The target is the antibiotic biosynthesis monooxygenase of Tritonibacter multivorans, or possibly one domain of it.

Target sequence: MPQVVEVTVRPQLEHYGDVVAHIADMIEETKVFPGCLGASMTRDIGSYQIFVTHNWDSIAALDHYLETRASSGDFDFFSRWLMDEPSFKTFAQDDLQDSAEACALTTRVKKGG

Starting nanobody, numbered sequentially along the chain: QVQLVESGGGLVQAGGSLRLSCAASGFIYAVWRMEWYRQAPGKEREGVASILSGGHGTRYADSVKGRFTISRDNAKNTVYLQMNSLKPEDTAVYYCNVLALQPSARQEEYWGQGTQVTVSA

This is the structural model for those sequences.
């Protein structure tokens, strides 16, 4: 069953730029992780909140990704720049084809690229 | 089935010191926020100190600032509470609380069974 993960990140003000840059790097790694269907960041400049969304083709793929991040120490390192721990919210998605109206939000790789 | 193992409680004279520890074990993807709470007889449980996984978000109850220090050893998934200049009003059962990341990106809280601290006048 496909999964959507929403992560809310609240940087310390003095580390906002570091956090944005680090998340951008993590997103590029996440995008090529097995079973990832997409990842993106949006920012609320007024509140300094950052929202990260990943899409996964299965719970197993998501769990493998989380285990890899945890075992590498990425969560410990990342949290040193934050006001509080990131908030995670996970949603099951029945079928990504039934979400085709949101295809503009999910980048598809065209053949020949 | 995360287990929290607390130790370091006991009986101490006013002005003395104790060091509490709490080790988290079991299947966890990450241990995030770790906290100490206490509950004295006939009173509500209150927060004592907290620390984030990055080590910088330490917070203390006003009644313990300057006397207690929270710290953590991430390699051991262990949180410590150094308690100095202890007073009889610090007498309570002390509990550790851990926020952890689990499968399917679930954030879950776990509580220890508590350790008794008794400060005699």
């Amino acid at each position: 069953m496909p999964q959507v993960v929403e992560v809310t990140v609240r940087p310390q003000l003095e580390h906002y730029g570091d956090v944005v840059a680090h998340i951008a790097d993590m997103i590029e790694e996440t995008k090529v992780f097995p079973g990832c269907l997409g990842a993106s960041m949006t920012r609320d400049i007024g509140s300094y909140q950052i929202f990260v969304t990943h899409n996964w083709d299965s719970i197993a793929a998501l769990d493998h990704y989380l285990e890899t991040r945890a075992s590498s120490g990425d969560f410990d390192f990342f949290s040193r720049w934050l006001m509080d721990e990131p908030s995670f919210k996970t949603f099951a998605q029945d079928d990504l084809q039934d979400s085709a109206e949101a295809c503009a939000l999910t980048t598809r790789v065209k053949k020949g690229g | 089935q995360v287990q929290l193992v607390e130790s370091g409680g006991g009986l101490v004279q006013a002005g003395g010191s104790l060091r509490l520890s709490c080790a988290a074990s079991g299947f966890i993807y990450a241990v995030w926020r770790m906290e100490w709470y206490r509950q004295a007889p006939g009173k509500e449980r209150e927060g004592v100190a907290s620390i984030l996984s990055g080590g910088h978000g330490t917070r203390y109850a006003d009644s313990v600032k300057g006397r207690f220090t929270i710290s953590r050893d991430n390699a051991k998934n262990t949180v410590y509470l150094q308690m100095n200049s202890l007073k009889p009003e610090d007498t309570a059962v002390y509990y550790c609380n851990v926020l952890a990341l689990q499968p399917s990106a679930r954030q879950e809280e776990y509580w220890g069974q508590g350790t008794q601290v008794t400060v005699s006048a």

The structures and binding effects described here, however plausible, were computed and not measured.

In the first step, upon Y29F/L99F, the complex was predicted to form far less readily, and the binder had no reliable placement. Its Tyr29, in CDR1, had rested against the target's helical Leu66 and Glu67, while its Leu99, in CDR3, had only grazed the target's Glu85. Either the missing hydroxyl or the added bulk could have been responsible. The starting sequence remained the working design.

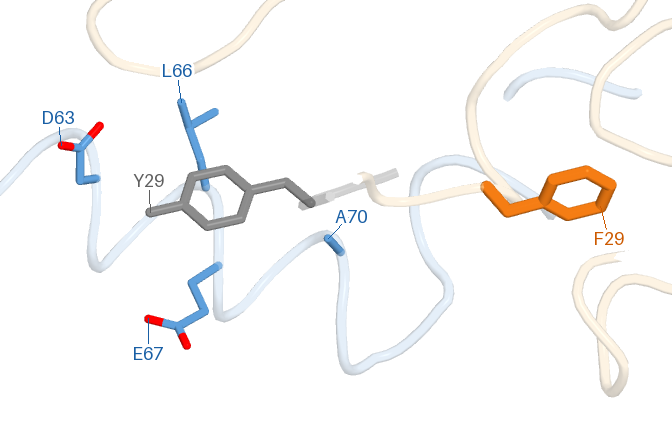
Y29F overlaid on the earlier pose near the target's Asp63, Leu66, Glu67 and Ala70, with the old side chain gray, the new one orange and target residues blue. These views use one predicted model apiece and draw its polar contacts as dashes; the text goes by what most predictions agree on, which may be fewer bonds.

The complex bearing Y29K/S53N/G54S/L101M was predicted to be much looser, with no dependable structure. In CDR2, Ser53 had hydrogen-bonded to the target's Ser79 and Glu85, and the Gly54 backbone to Ser79. In CDR3, Leu101 had leaned on the target's Phe75. With Tyr29 also replaced, all three loops were disturbed and no single cause stood out.

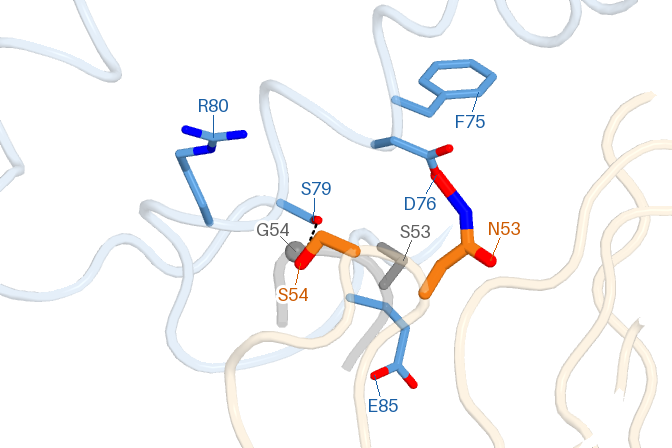
S53N/G54S beside the target's Phe75, Asp76, Ser79, Arg80 and Glu85.

When Y29F/L52F/L99F/P103I was introduced, the prediction was far looser binding and an uncertain orientation. The binder's Leu52 had lain along the target's loop at Asp84 and Glu85, and its Pro103 had brushed the target's Asp63. Since the first step's pair was included, this said little about the other two changes.

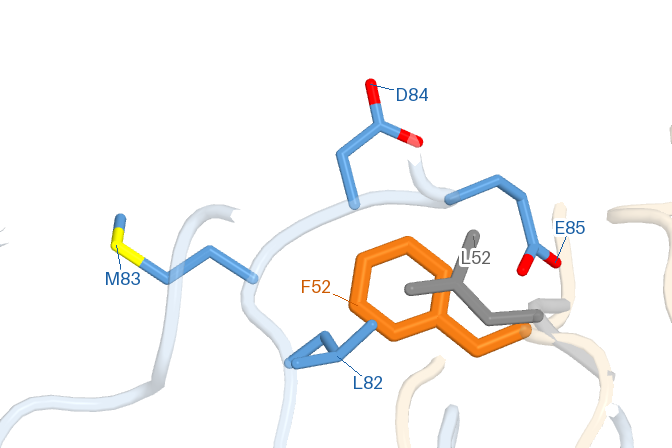
L52F overlaid on the earlier pose beside the target's Leu82, Met83, Asp84 and Glu85.

Upon A30F/S104T, the modelled complex formed more readily. Ala30 in CDR1 had hardly reached the target's Ala70 and Phe75, whereas Phe30 lay against its Phe75 and Asp76, plausibly covering exposed hydrophobic surface. Thr104 in CDR3 kept the backbone hydrogen bonds that serine had made to the target's Asp63 and Thr90.

Elsewhere, the binder's Arg33 switched its salt bridge from the target's Asp84 to Glu85, and the binder's Arg59 took up Asp84. Its Ser53 gained a hydrogen bond to the target's Asp76, while both Arg33 and Ser53 lost backbone bonds to Glu85. Neither change could be credited alone, but together they gave the new working design.

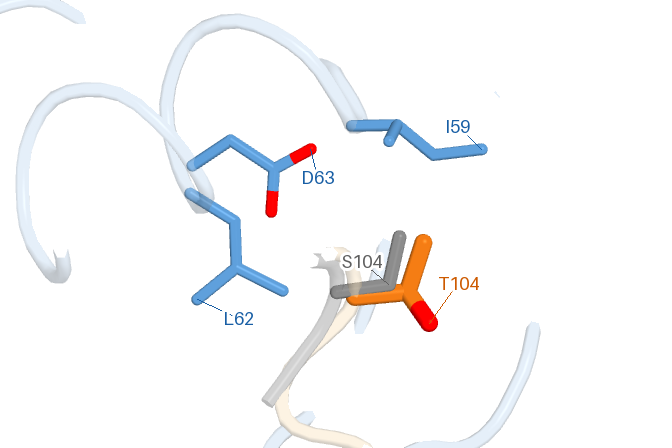
S104T beside the target's Ile59, Leu62 and Asp63.

With Y29F/Q107M, the complex was expected to be far looser than with the working design, and its geometry was unresolved. Gln107 in CDR3 had hydrogen-bonded to the target's backbone at Pro86 and Phe88, which a methionine side chain cannot do in the same way. Still, every variant lacking the binder's Tyr29 had so far fared badly, so the glutamine was not the only suspect.

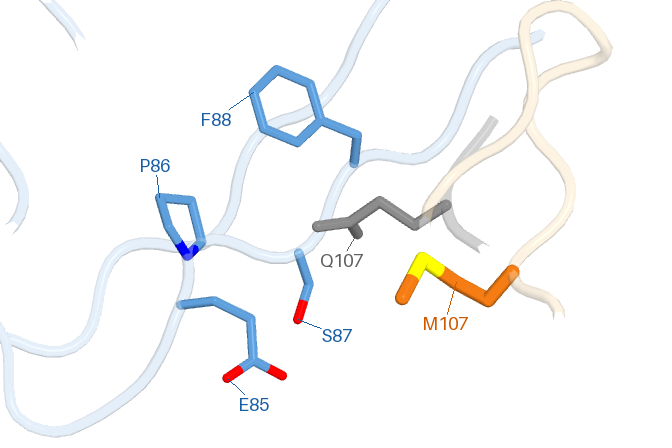
Q107M overlaid on the earlier pose beside the target's Glu85, Pro86, Ser87 and Phe88.

Introducing F30G/S53A/T104G/Q107M gave looser predicted binding. Gly30 gave up the ring's contacts with the target's Phe75 and Asp76, and Ala53 retained only a backbone bond to the target's Ser79. Gly104 preserved its backbone bonds, and Met107 traded hydrogen bonds for packing against the target's Glu85 and Phe88. The binder's Trp32 also left Phe88, and its framework Asn74 lost a bond to Asp76. A defined complex survived with Met107, which pointed toward Y29F as the larger problem in the previous step.

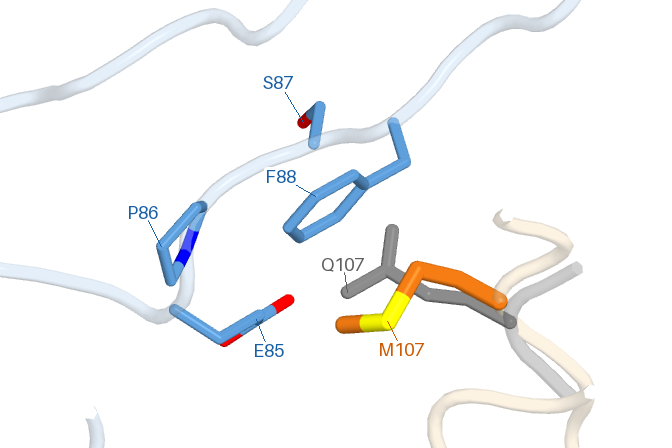
Q107M beside the target's Glu85, Pro86, Ser87 and Phe88.

Upon F30E/L99H/P103Y/T104M, the computed complex formed about as readily. Glu30 still touched the target's Phe75 but brought a negative charge close to its Asp76. His99 hydrogen-bonded to the target's Glu85, Tyr103 settled against its Asp63, and Met104 reached its Ile59 with the backbone bonds intact. The binder's Tyr29 gained hydrogen bonds to Asp63 and its Arg33 regained Asp84, while its Ala105 lost Phe88. Gains and losses may have cancelled, and the working design stayed as it was.

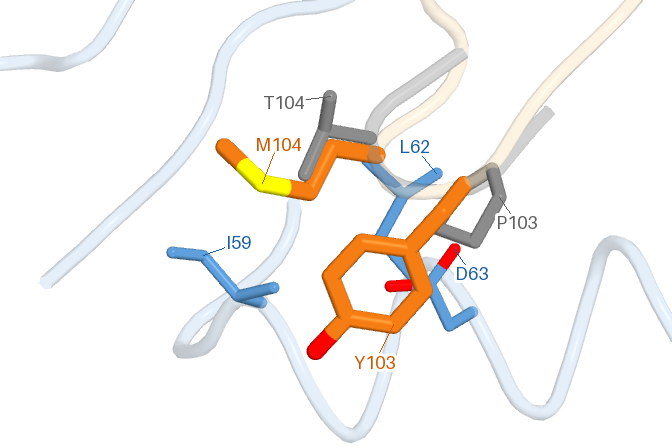
T104M/P103Y beside the target's Ile59, Leu62 and Asp63.

The complex bearing F30E/T104G was predicted to be tighter, and both changes were carried forward. The contacts did not explain this. Glu30 again met the target's Phe75 and sat near the like charge of Asp76, while the binder's Ser53 lost its bond to Asp76 and its Ala105 left Phe88. Gly104 held the same backbone bonds as threonine. Its flexibility may have eased that geometry, although glycine had also been present in the sixth step's losing combination.

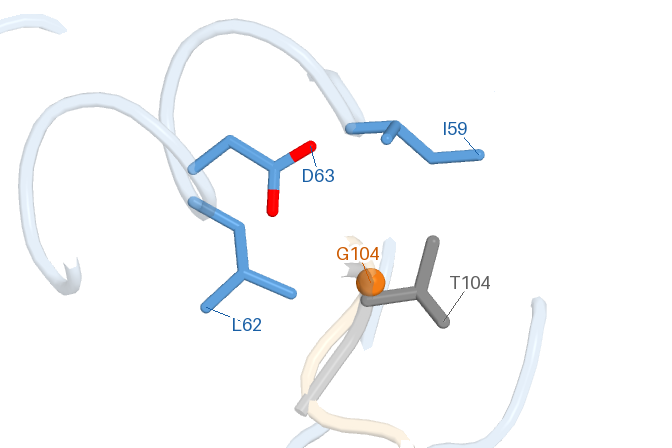
T104G beside the target's Ile59, Leu62 and Asp63.

With Y29I/S53R/L101N/G104R, the model gave far looser binding and no trustworthy arrangement. The binder lost the ring that had lain across the target's Asp63, Leu66 and Glu67, and the leucine that had contacted its Phe75 and Phe88. A polar asparagine would be a poor partner for those phenylalanines, and arginines replacing two small residues may have added crowding.

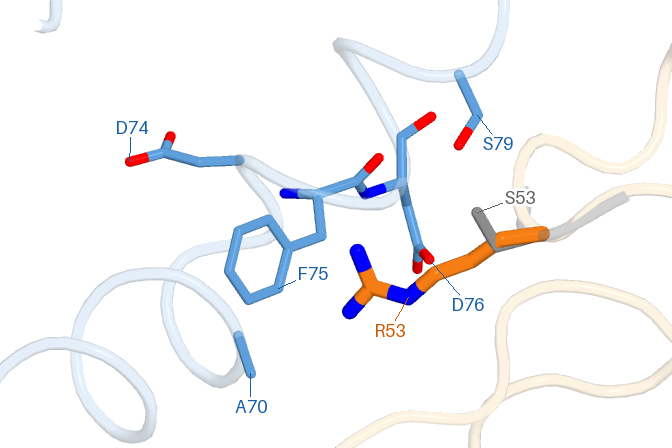
S53R overlaid on the earlier pose near the target's Ala70, Asp74, Phe75, Asp76 and Ser79.

Upon L52K/S53L/G54R/A105Y, the complex was predicted to form much less readily, and the binder could not be placed with confidence even though its Tyr29 was intact. Ala105 in CDR3 had nestled against the target's Val5 and Leu62, where a tyrosine might not fit. Rewriting the CDR2 stretch facing the target's Ser79, Asp84 and Glu85 was an equally plausible cause.

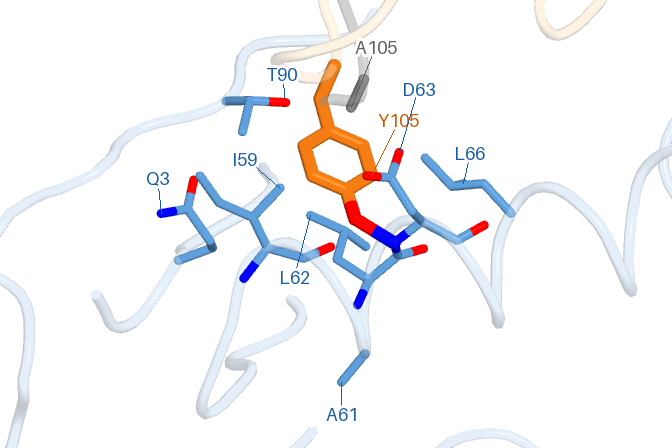
A105Y among the target's Gln3, Ile59, Ala61, Leu62, Asp63, Leu66 and Thr90.

The complex carrying Y29F/L52G/S53A/E109D was expected to be far looser, and no convincing binding mode emerged. Glu109 in CDR3 had made no lasting contact. Suspicion therefore fell on the recurring Y29F and on CDR2, where the side chains meeting the target's Asp84, Glu85 and Ser79 had been removed or trimmed.

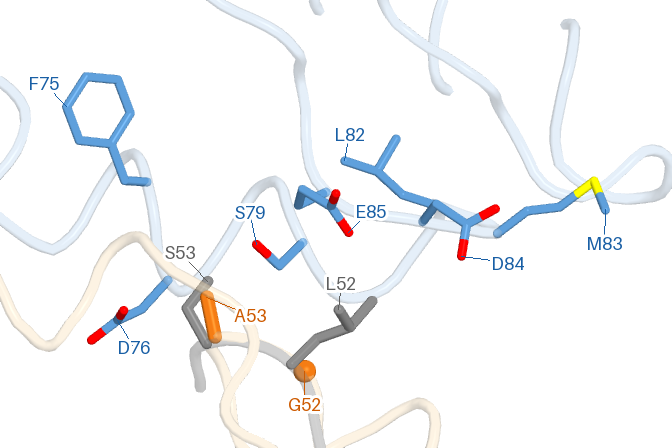
L52G/S53A overlaid on the earlier pose near the target's Phe75, Asp76, Ser79 and Leu82 through Glu85.

When E30L/G54K was introduced, predicted binding loosened. Leu30 kept the contact with the target's Phe75 and removed the like charge near Asp76, and Lys54, like glycine, only skimmed Asp76. However, the binder's Ser53 and His56 both lost their hold on the target's Ser79. Replacing the glycine may have distorted CDR2, though the leucine could not be cleared.

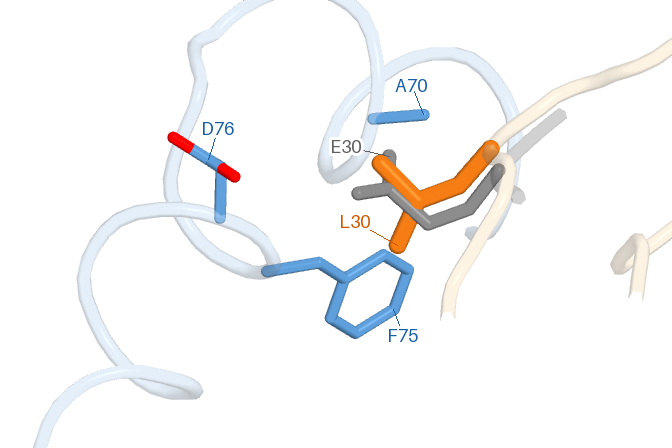
E30L beside the target's Ala70, Phe75 and Asp76.

Upon Y29Q/L52Q/G54Y/A105S, the modelled complex formed far less readily and had no well-defined structure. Polar side chains replaced the binder's tyrosine on the target's Leu66, its leucine along Asp84 and Glu85, and its alanine against Val5 and Leu62. Lost nonpolar packing was a reasonable explanation, but a ring in place of the binder's Gly54 could also have contributed.

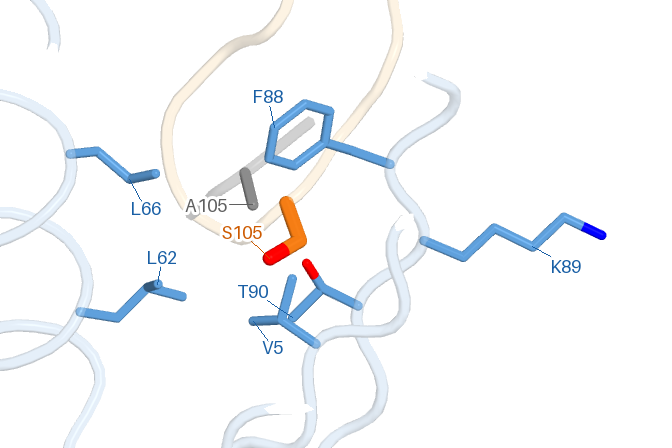
A105S overlaid on the earlier pose near the target's Val5, Leu62, Leu66, Phe88, Lys89 and Thr90.

The complex bearing E30F/S53A/P103R/Q107M was predicted to be tighter, and this became the working design. The restored Phe30 covered the target's Phe75, Asp76 and Ser79, while Ala53 gave up serine's hydrogen bond to Ser79. Arg103 lay against the target's Asp63, a sensible match of charges, although no salt bridge appeared. Met107 again exchanged hydrogen bonds for packing on the target's Glu85 and Phe88.

The binder's Tyr29 gained a bond to the Asp63 backbone and a contact with Ala70, and its Trp32 reached Ser79. Its Arg33 and Leu52 lost packing against Glu85, and its His56 against Ser79. This sequence differed from the sixth step's only in having Phe30 and Arg103 in place of glycine and proline, so those two jointly accounted for the difference between them.

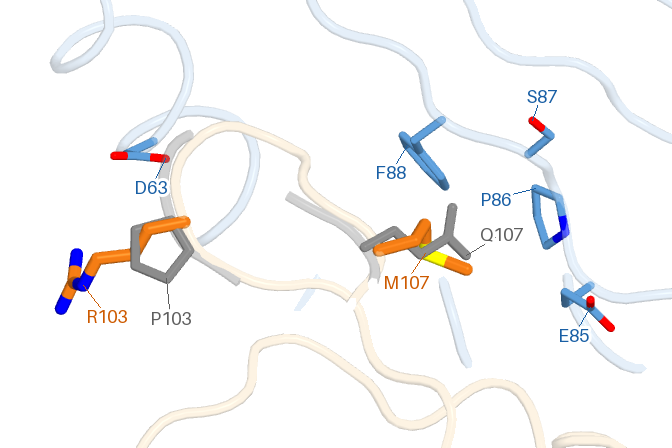
Q107M/P103R beside the target's Asp63, Glu85, Pro86, Ser87 and Phe88.

Introducing F30L/G104S gave much looser computed binding. Leu30 touched only the target's Phe75, giving up Asp76 and Ser79, while Ser104 kept the usual backbone bonds. In CDR2, the backbone bond to Ser79 passed from Gly54 to Ala53, and His56 lost its hydrogen bonds to the target's Gln12 and Leu82 backbone. The ring may have helped seat this neighboring loop, though a cost from the serine could not be excluded.

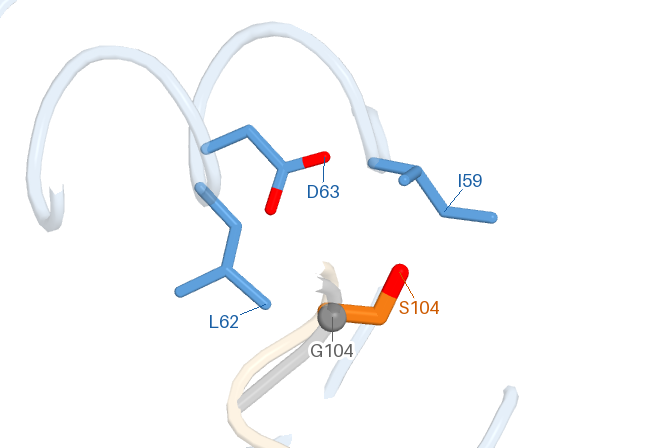
G104S beside the target's Ile59, Leu62 and Asp63.

Upon G54Y/R103K, the complex was predicted to form less readily. Tyr54 leaned on the target's Arg80 but lacked glycine's backbone bond to Ser79, whereas Lys103 kept both the positive charge and the contact with the target's Asp63. The visible loss was thus in CDR2, although the two changes were not separated.

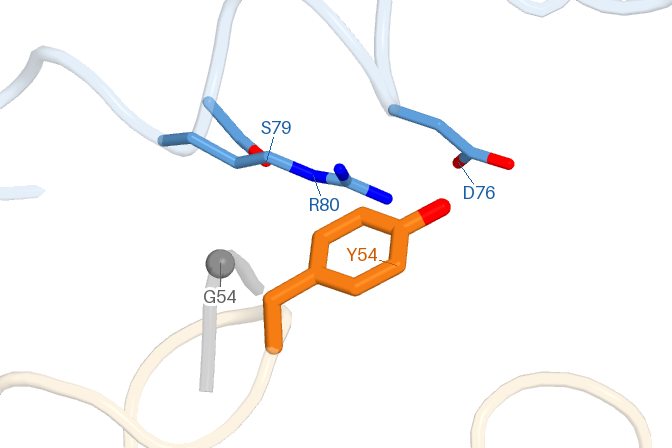
G54Y beside the target's Asp76, Ser79 and Arg80.

The best design was therefore the one from the fourteenth step, carrying A30F/S53A/P103R/S104G/Q107M relative to the start. It was predicted to bind far better than the starting nanobody, with a confidently modelled interface.

Final sequence: QVQLVESGGGLVQAGGSLRLSCAASGFIYFVWRMEWYRQAPGKEREGVASILAGGHGTRYADSVKGRFTISRDNAKNTVYLQMNSLKPEDTAVYYCNVLALQRGARMEEYWGQGTQVTVSA

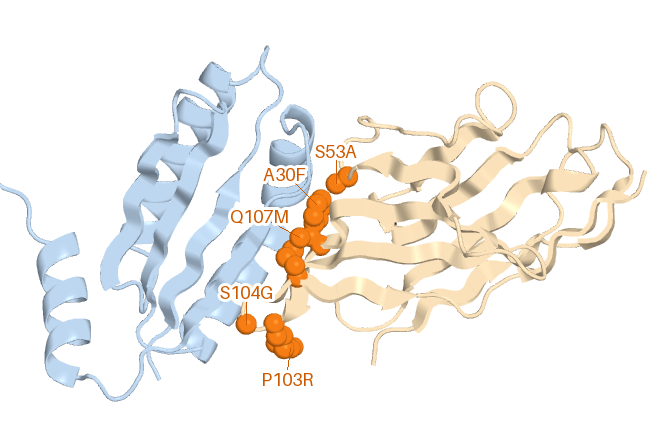
The whole final complex, with the target pale blue, the binder pale orange and side chains that differ from the start shown as orange spheres.

Taken together, the predictions favored aromatic CDR1 residues on the target's helices: Tyr29 along Asp63, Leu66, Glu67 and Ala70, Phe30 over Phe75, Asp76 and Ser79, and Trp32 between Phe75 and the Leu82 to Pro86 loop. Every variant lacking Tyr29, even with phenylalanine there, lost its defined placement, though that change was never made alone. Binder position 30 tolerated glutamate, while leucine and glycine appeared only in losing variants.

Around the target's Ser79 and acidic loop, the models favored Arg33 paired with Glu85, Leu52 against Asp84, a small residue at 53, Gly54 bonding through its backbone to Ser79, and His56 reaching Gln12 and Leu82. In CDR3 they favored nonpolar side chains, with Leu101 and Met107 at the target's Phe88 and a compact Ala105 against its Val5 and Leu62. Arg103 suited the target's Asp63, and binder position 104 bonded to Asp63 and Thr90 through its backbone, with glycine in the best design. The changes to avoid, on the evidence of these combined variants, were replacing the binder's Tyr29, Leu52, Gly54, Leu101 or Ala105, and enlarging its residue 53.